# Side-chain preferences of a minibinder against Clostridium PqqD

The binder covers a stretch of β-strands and adjoining loops on coenzyme PQQ synthesis protein D (PqqD) from Clostridium, where aromatic side chains lie among polar and charged ones. A minibinder of 76 residues, it meets this surface mainly through helix 1, with support from helix 4. Every structure and binding outcome described here is computed, and none is measured.

Target sequence: MVKIVSTDFPIRVVEKTDFFYLFNTKTFETISLDKISIRIFEKIKYKGVCTNDELNQYAKINNVSEKDVWALIDFLQINQFLSVSKGLNYD

Starting binder: MKKTKKEIIEMLDVFVESVKEDVNIEITSEELSVKEEIIEFLENGELDEAEAAAQSLDQEKKIAREFVKLVRQFLN

This is the structural model for those sequences.
């Protein structure tokens, strides 16, 4: 099972006309997201922890393919705007 | 994802504003002047000059490294 976890440090969000810009207060990374991508990020942030099944459901609701939503997650993880952990499938 | 010149310019502005507001790190007048040079070069399509301007700052500092990184995101 894969879990997507929001950060415990602040991420600044700045809305401009066509894009949202995120600033990572820990790493100084600055990125841009489109409107659909920021909606998915904000949902994860609000929830705190999100499973892969929940993420795929968010993608479906927003008419985003699973490939595209996981590309977004990888991008955010690489830039440390969220974490992805692989849980052991262990009883 | 490819970045447009407008996106890169807005990211530079957001970065400087955010460092001042949220991290409370002093940005030097030299760093601000270089940011304005980068923006002018990007607006004129002078990409090599924009990158060189970013690289003129002390690369031991995160601010200088972030300027270089943002300018390079314009490249495919």

Initially, binder M11 and V14 rest on target Y21, while binder F15, V19 and V23 cover target F23 and F28. Each trial makes one or more swaps in the incumbent, the best binder so far.

Trial 1. Together, E21D, E66Q and L70T leave predicted affinity about unchanged. On helix 4, glutamine 66 relieves a like-charge pairing with target E29 and leans on target F28, but gives up a hydrogen bond to the backbone of target T30. These effects may cancel. Binder positions 21 and 70 remain marginal to the interface, and the swaps are dropped.

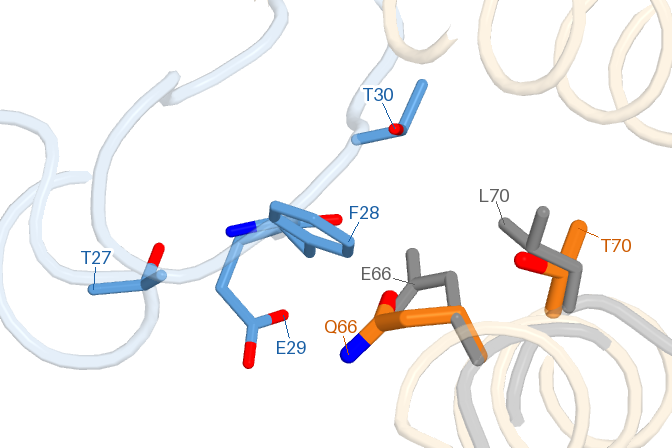
E66Q and L70T beside target T27, F28, E29 and T30, with old side chains gray, new ones orange and target residues blue. These views use one predicted model apiece and draw its polar contacts as dashes; the text follows the consensus of the predictions, so the two can differ.

Trial 2. The computed effect of E7Q on binding is neutral. Glutamine keeps this helix 1 position against target F19, although the hydrogen bonds from binder E7 and K3 to target S32 both disappear. Neither bond seems essential, and the incumbent stands.

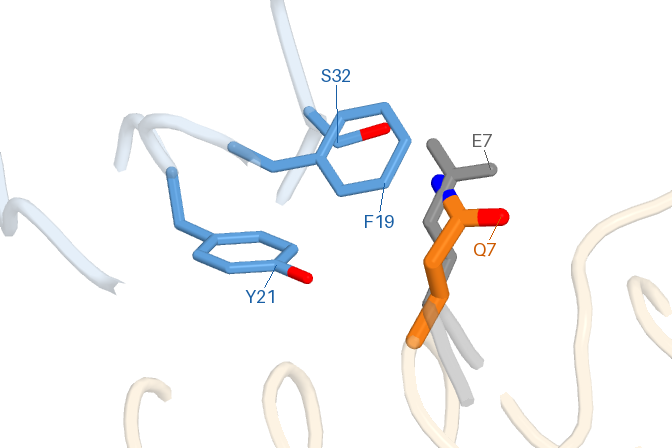
E7Q with target F19, Y21 and S32.

Trial 3. The combination of M1H, E7S and M11V seems to hurt predicted binding severely. The variant cannot be placed reliably, so only the old contacts offer clues. Binder M1 has no steady partner, E7 meets target F19 and S32, and binder M11 spans target Y21, T30 and I31. A short, branched valine may lack methionine's reach, but that swap is not tested alone.

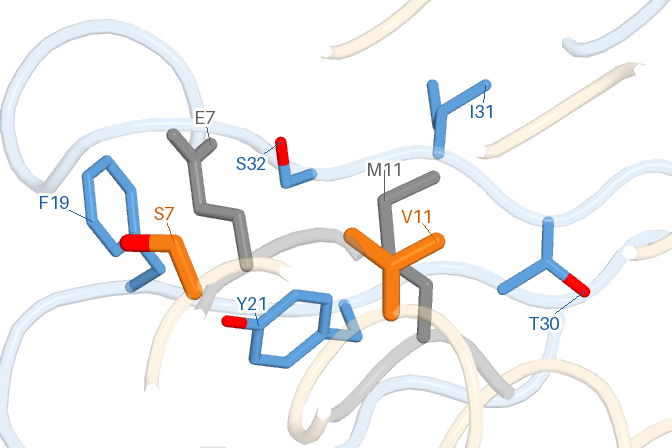
M11V and E7S laid onto the earlier design's pose, near target F19, Y21, T30, I31 and S32.

Trial 4. Given K6R, V14F and K69R, the variant is expected to roughly equal the incumbent. In helix 1, phenylalanine 14 keeps valine's contacts with target V14 and Y21 and adds target R12, L22, F23 and T30. Neither arginine, however, preserves the lysine's salt bridge, to target D18 and E29 respectively. Wider packing may offset lost charge pairing, and nothing is carried forward.

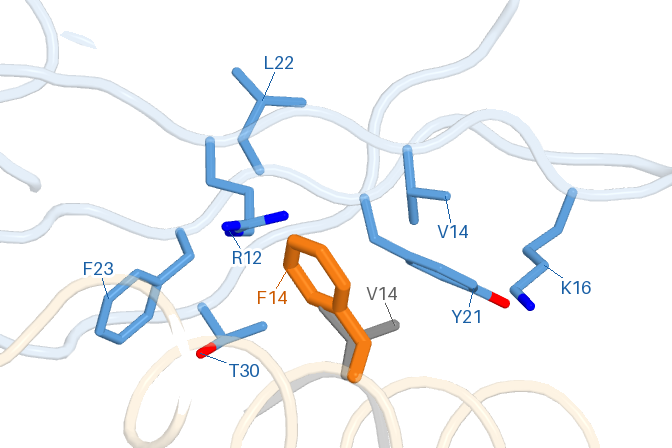
V14F among target R12, V14, K16, Y21, L22, F23 and T30.

Trial 5. E10D keeps modelled affinity about where it is. The shorter acid on helix 1 still hydrogen-bonds to target Y21 and lies against it, which may be enough. Its contact with target K16 and the salt bridge from binder K6 to target D18 are lost at no evident cost. The incumbent retains E10.

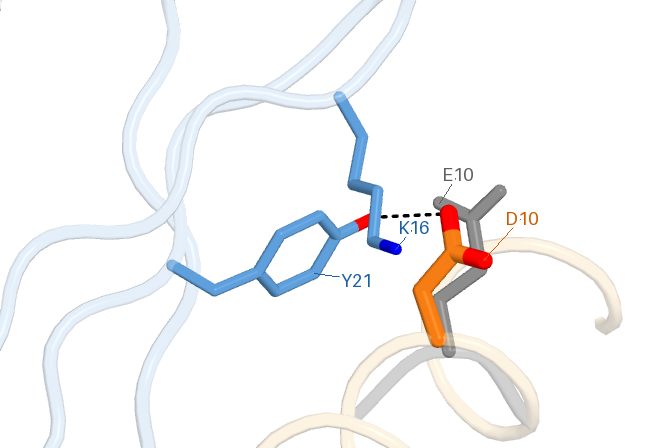
E10D with target K16 and Y21.

Trial 6. The predicted effect of F15L is favorable. Phenylalanine in the middle of helix 1 touches target F23 and F28, whereas leucine keeps only F23. Elsewhere, binder V14 gains target T30, and binder K62 reaches target T27 and hydrogen-bonds to the backbone of target K26. A smaller hydrophobic side chain may let both helices settle more comfortably around the target's rings. This variant becomes the incumbent.

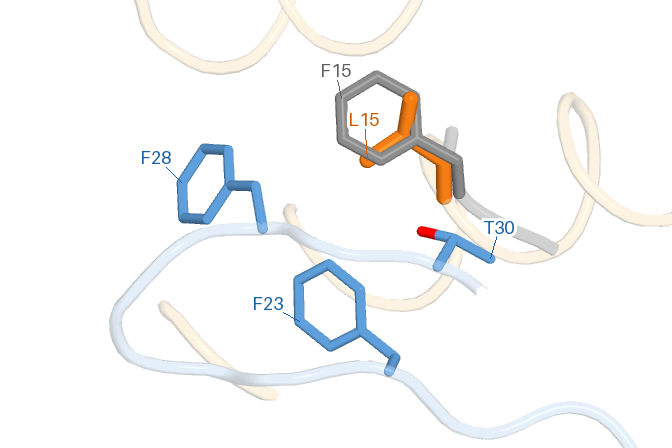
F15L beside target F23, F28 and T30.

Trial 7. K6R seems not to matter for computed binding. Arginine, near the start of helix 1, reproduces lysine's salt bridge to target D18, as its positive charge allows. The incumbent keeps lysine.

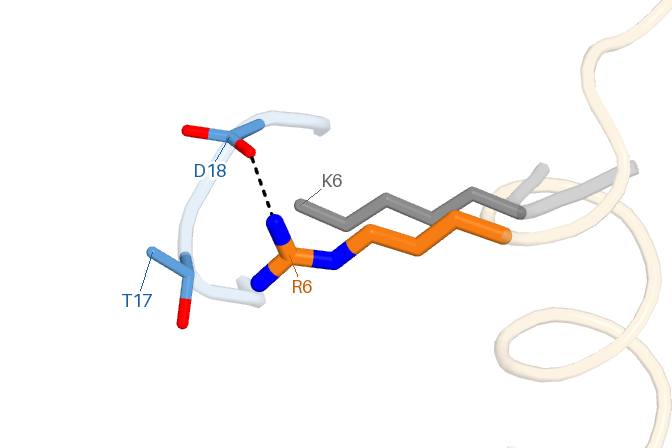
K6R near target T17 and D18.

Trial 8. With I63L, the variant is expected to bind about as well as the incumbent. Either isomer on helix 4 provides a nonpolar surface for target F28. Binder V14 loses its contact with target T30, and the swap is not retained.

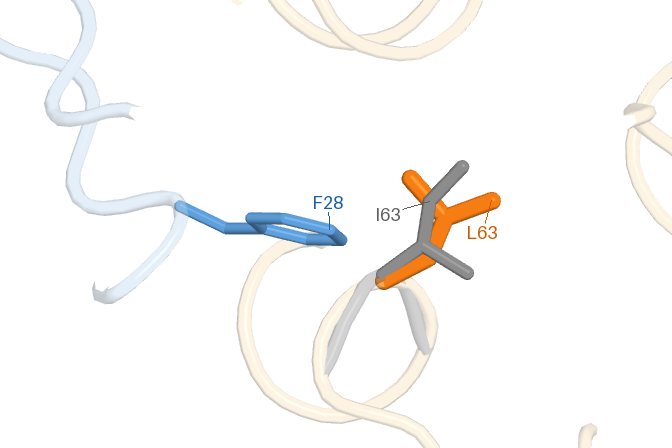
I63L with target F28.

Trial 9. Making E10D, K20A and V23D together lowers predicted affinity. Late in helix 1, valine 23 fits against target F23, T25 and F28, but aspartate finds no stable contact. Neighbouring binder D22 also loses its salt bridge to target R12, although binder E17 gains one to target K16. Since E10D is neutral in trial 5 and position 20 has no steady partner, the likeliest cause is a charge introduced beside the aromatic patch.

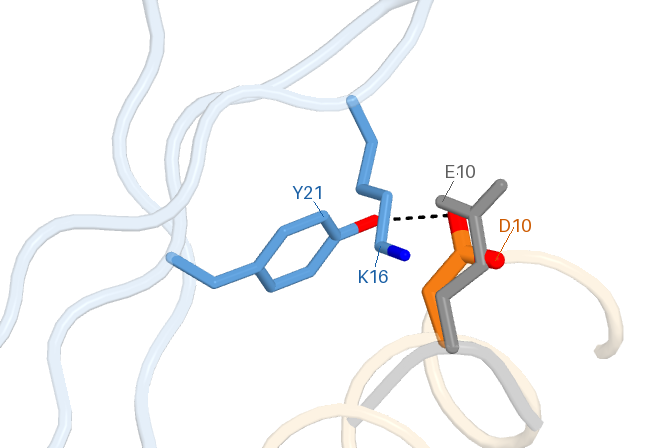
E10D next to target K16 and Y21.

Trial 10. The modelled effect of E21Q is neutral. In the present incumbent, this helix 1 glutamate forms a salt bridge with target R12. Glutamine substitutes a hydrogen bond, suggesting that the charge is dispensable, and the incumbent is unchanged.

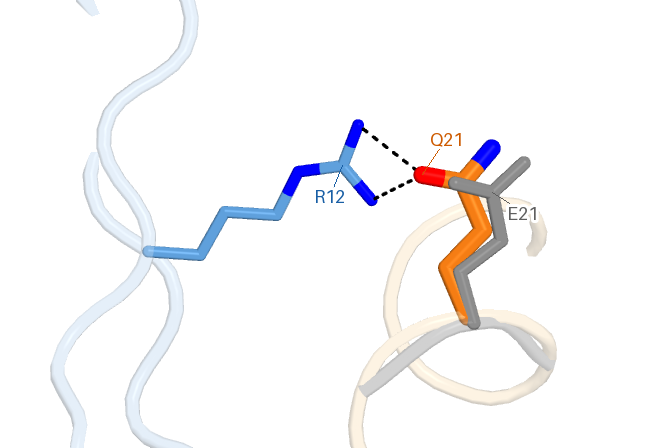
E21Q beside target R12.

Trial 11. K6M appears to make no real difference to predicted binding. Methionine forfeits the salt bridge to target D18 and forms no lasting contact in its place, so that pairing probably contributes little. The swap is set aside.

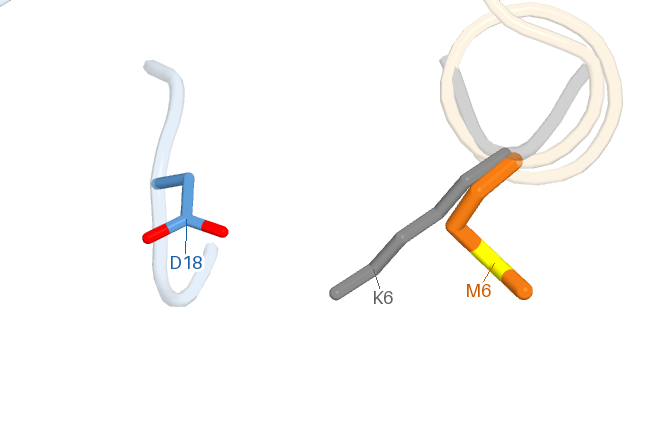
K6M with target D18.

Trial 12. Given E66W, the variant is expected to fall far short of the incumbent. The helix 4 glutamate lies against target F28 and E29 and hydrogen-bonds to the backbone of target T30. With tryptophan, no dependable binding arrangement emerges. Because glutamine loses the same bond in trial 1 without an overall penalty, the bulk of the indole is the more plausible problem.

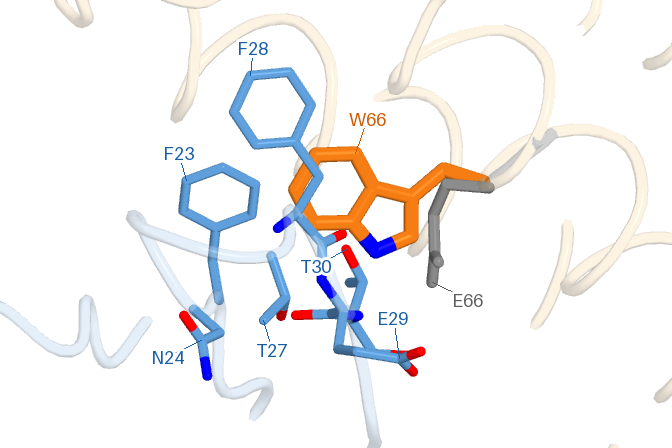
E66W overlaid on the earlier design's pose, with target F23, N24 and T27 through T30.

Trial 13. Combining E7P, E10R and E66D sharply lowers predicted affinity. The binder's placement becomes uncertain, and any of the swaps could be responsible. Proline may disturb helix 1 where it meets target F19 and S32, arginine would bring positive charge toward target K16, and aspartate may be too short to reach the backbone of target T30.

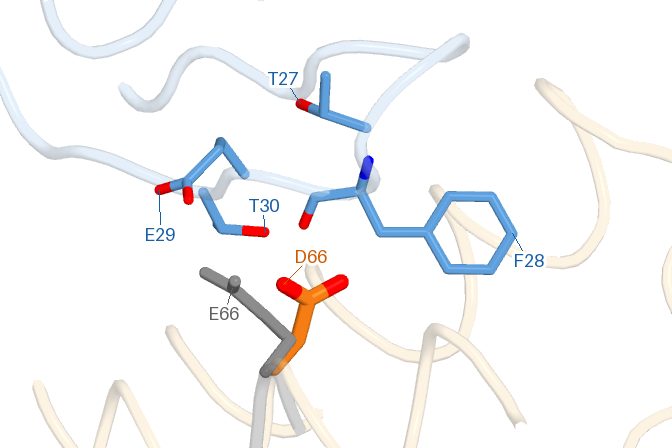
E66D laid onto the earlier design's pose, beside target T27, F28, E29 and T30.

Trial 14. The computed effect of E7N, V23A and I63V is detrimental. Asparagine 7 stays on target F19 and trades its hydrogen bond from target S32 to target Y21, while valine 63 still meets target F28. Alanine 23 also keeps target F28 but no longer reaches target F23 or T25. As in trial 9, reduced cover of this patch is a plausible cause, though not an isolated one, and a new salt bridge from binder E17 to target K16 does not make up the loss.

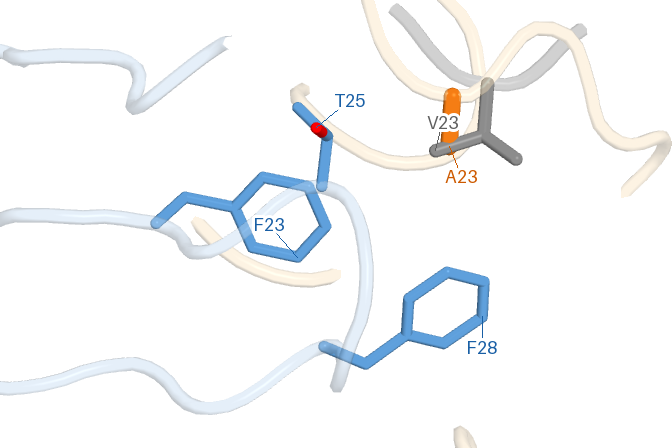
V23A with target F23, T25 and F28.

Trial 15. Taken together, E10Q, E17N and K62W seem to hurt modelled binding greatly. No trustworthy complex is predicted, so new contacts cannot explain the result. Binder E17 only grazes target R12, but the other swaps remove an acid beside target K16 and the lysine that bonds to the backbone of target K26. Tryptophan might also crowd target T27 and F28.

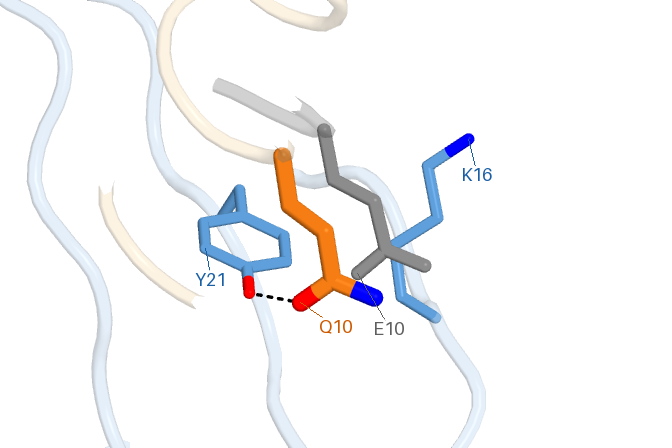
E10Q near target K16 and Y21.

Trial 16. With K3P, the variant is expected to bind far less well than the incumbent. Lysine in the loop before helix 1 hydrogen-bonds to target S32, and the proline variant has no well-defined position on the target. That bond vanishes harmlessly in trials 2 and 4, so proline's restricted backbone is a likelier cause than the lost contact.

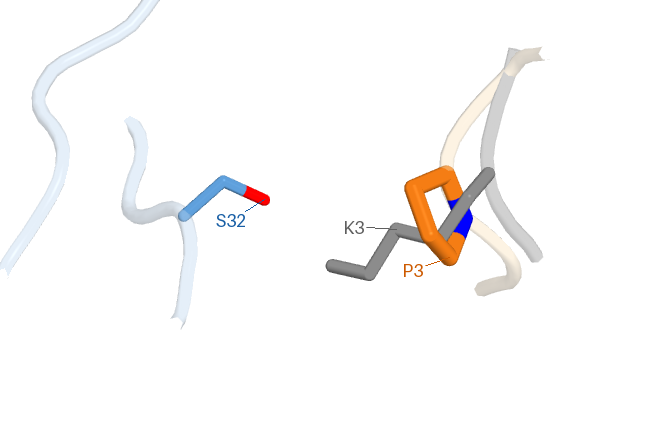
K3P superimposed on the earlier design's pose, with target S32.

Trial 17. Introducing E10D, S18Y and I27V raises predicted affinity. In helix 1, tyrosine 18 replaces serine's hydrogen bond to target R12 with packing across target R12 and V14, while keeping target F23. Aspartate 10 holds target K16 and Y21, and binder loop position 27 has no steady contact. Binder M1 gains target F75 and binder D22 gains target T25, while the salt bridges of binder K6 and E21 lapse, as does the contact of binder I63 with target F28. A ring suits the arginine's flat face and its nonpolar neighbours, which may explain the gain, although the swaps are not separated. All three are kept.

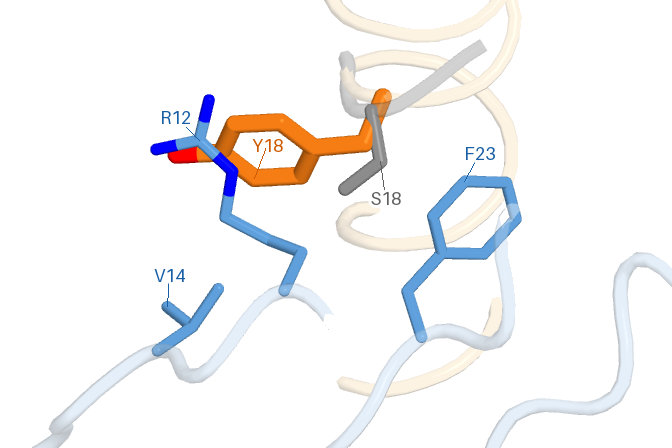
S18Y with target R12, V14 and F23.

The best design overall carries E10D, F15L, S18Y and I27V, and is predicted to bind far better than the starting binder.

Final binder: MKKTKKEIIDMLDVLVEYVKEDVNIEVTSEELSVKEEIIEFLENGELDEAEAAAQSLDQEKKIAREFVKLVRQFLN

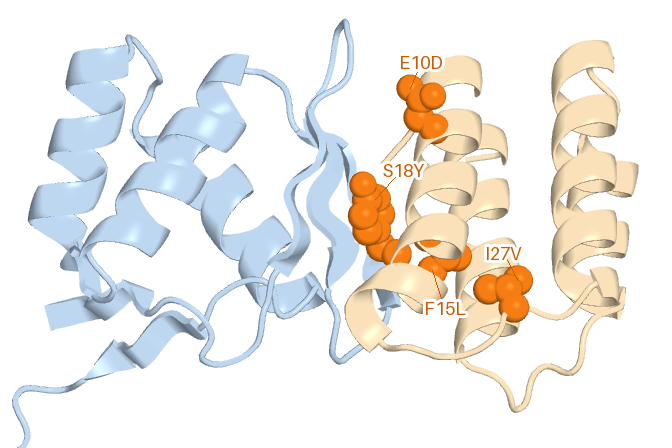
The final complex, with the target pale blue, the binder pale orange and side chains that differ from the start as orange spheres.

The predictions favor a hydrophobic face on helix 1, with binder M11 and V14 over target Y21 and T30, and binder L15, V19 and V23 over the patch formed by target F23 and F28. Fit seems to count for more than size: leucine is preferred to phenylalanine at 15, whereas the best design has tyrosine at 18. Acids flank this face, with binder position 10 meeting target K16 and Y21 and binder D22 pairing with target R12. On helix 4, binder K62 and E66 hydrogen-bond to the target backbone, while the charges at binder positions 6, 7 and 21 appear individually optional. The predictions argue against proline at binder position 3 and tryptophan at 66. Less certainly, because these come only in combinations, they also disfavor aspartate or alanine at 23, valine at 11, proline at 7, loss of the acid at 10 and tryptophan at 62.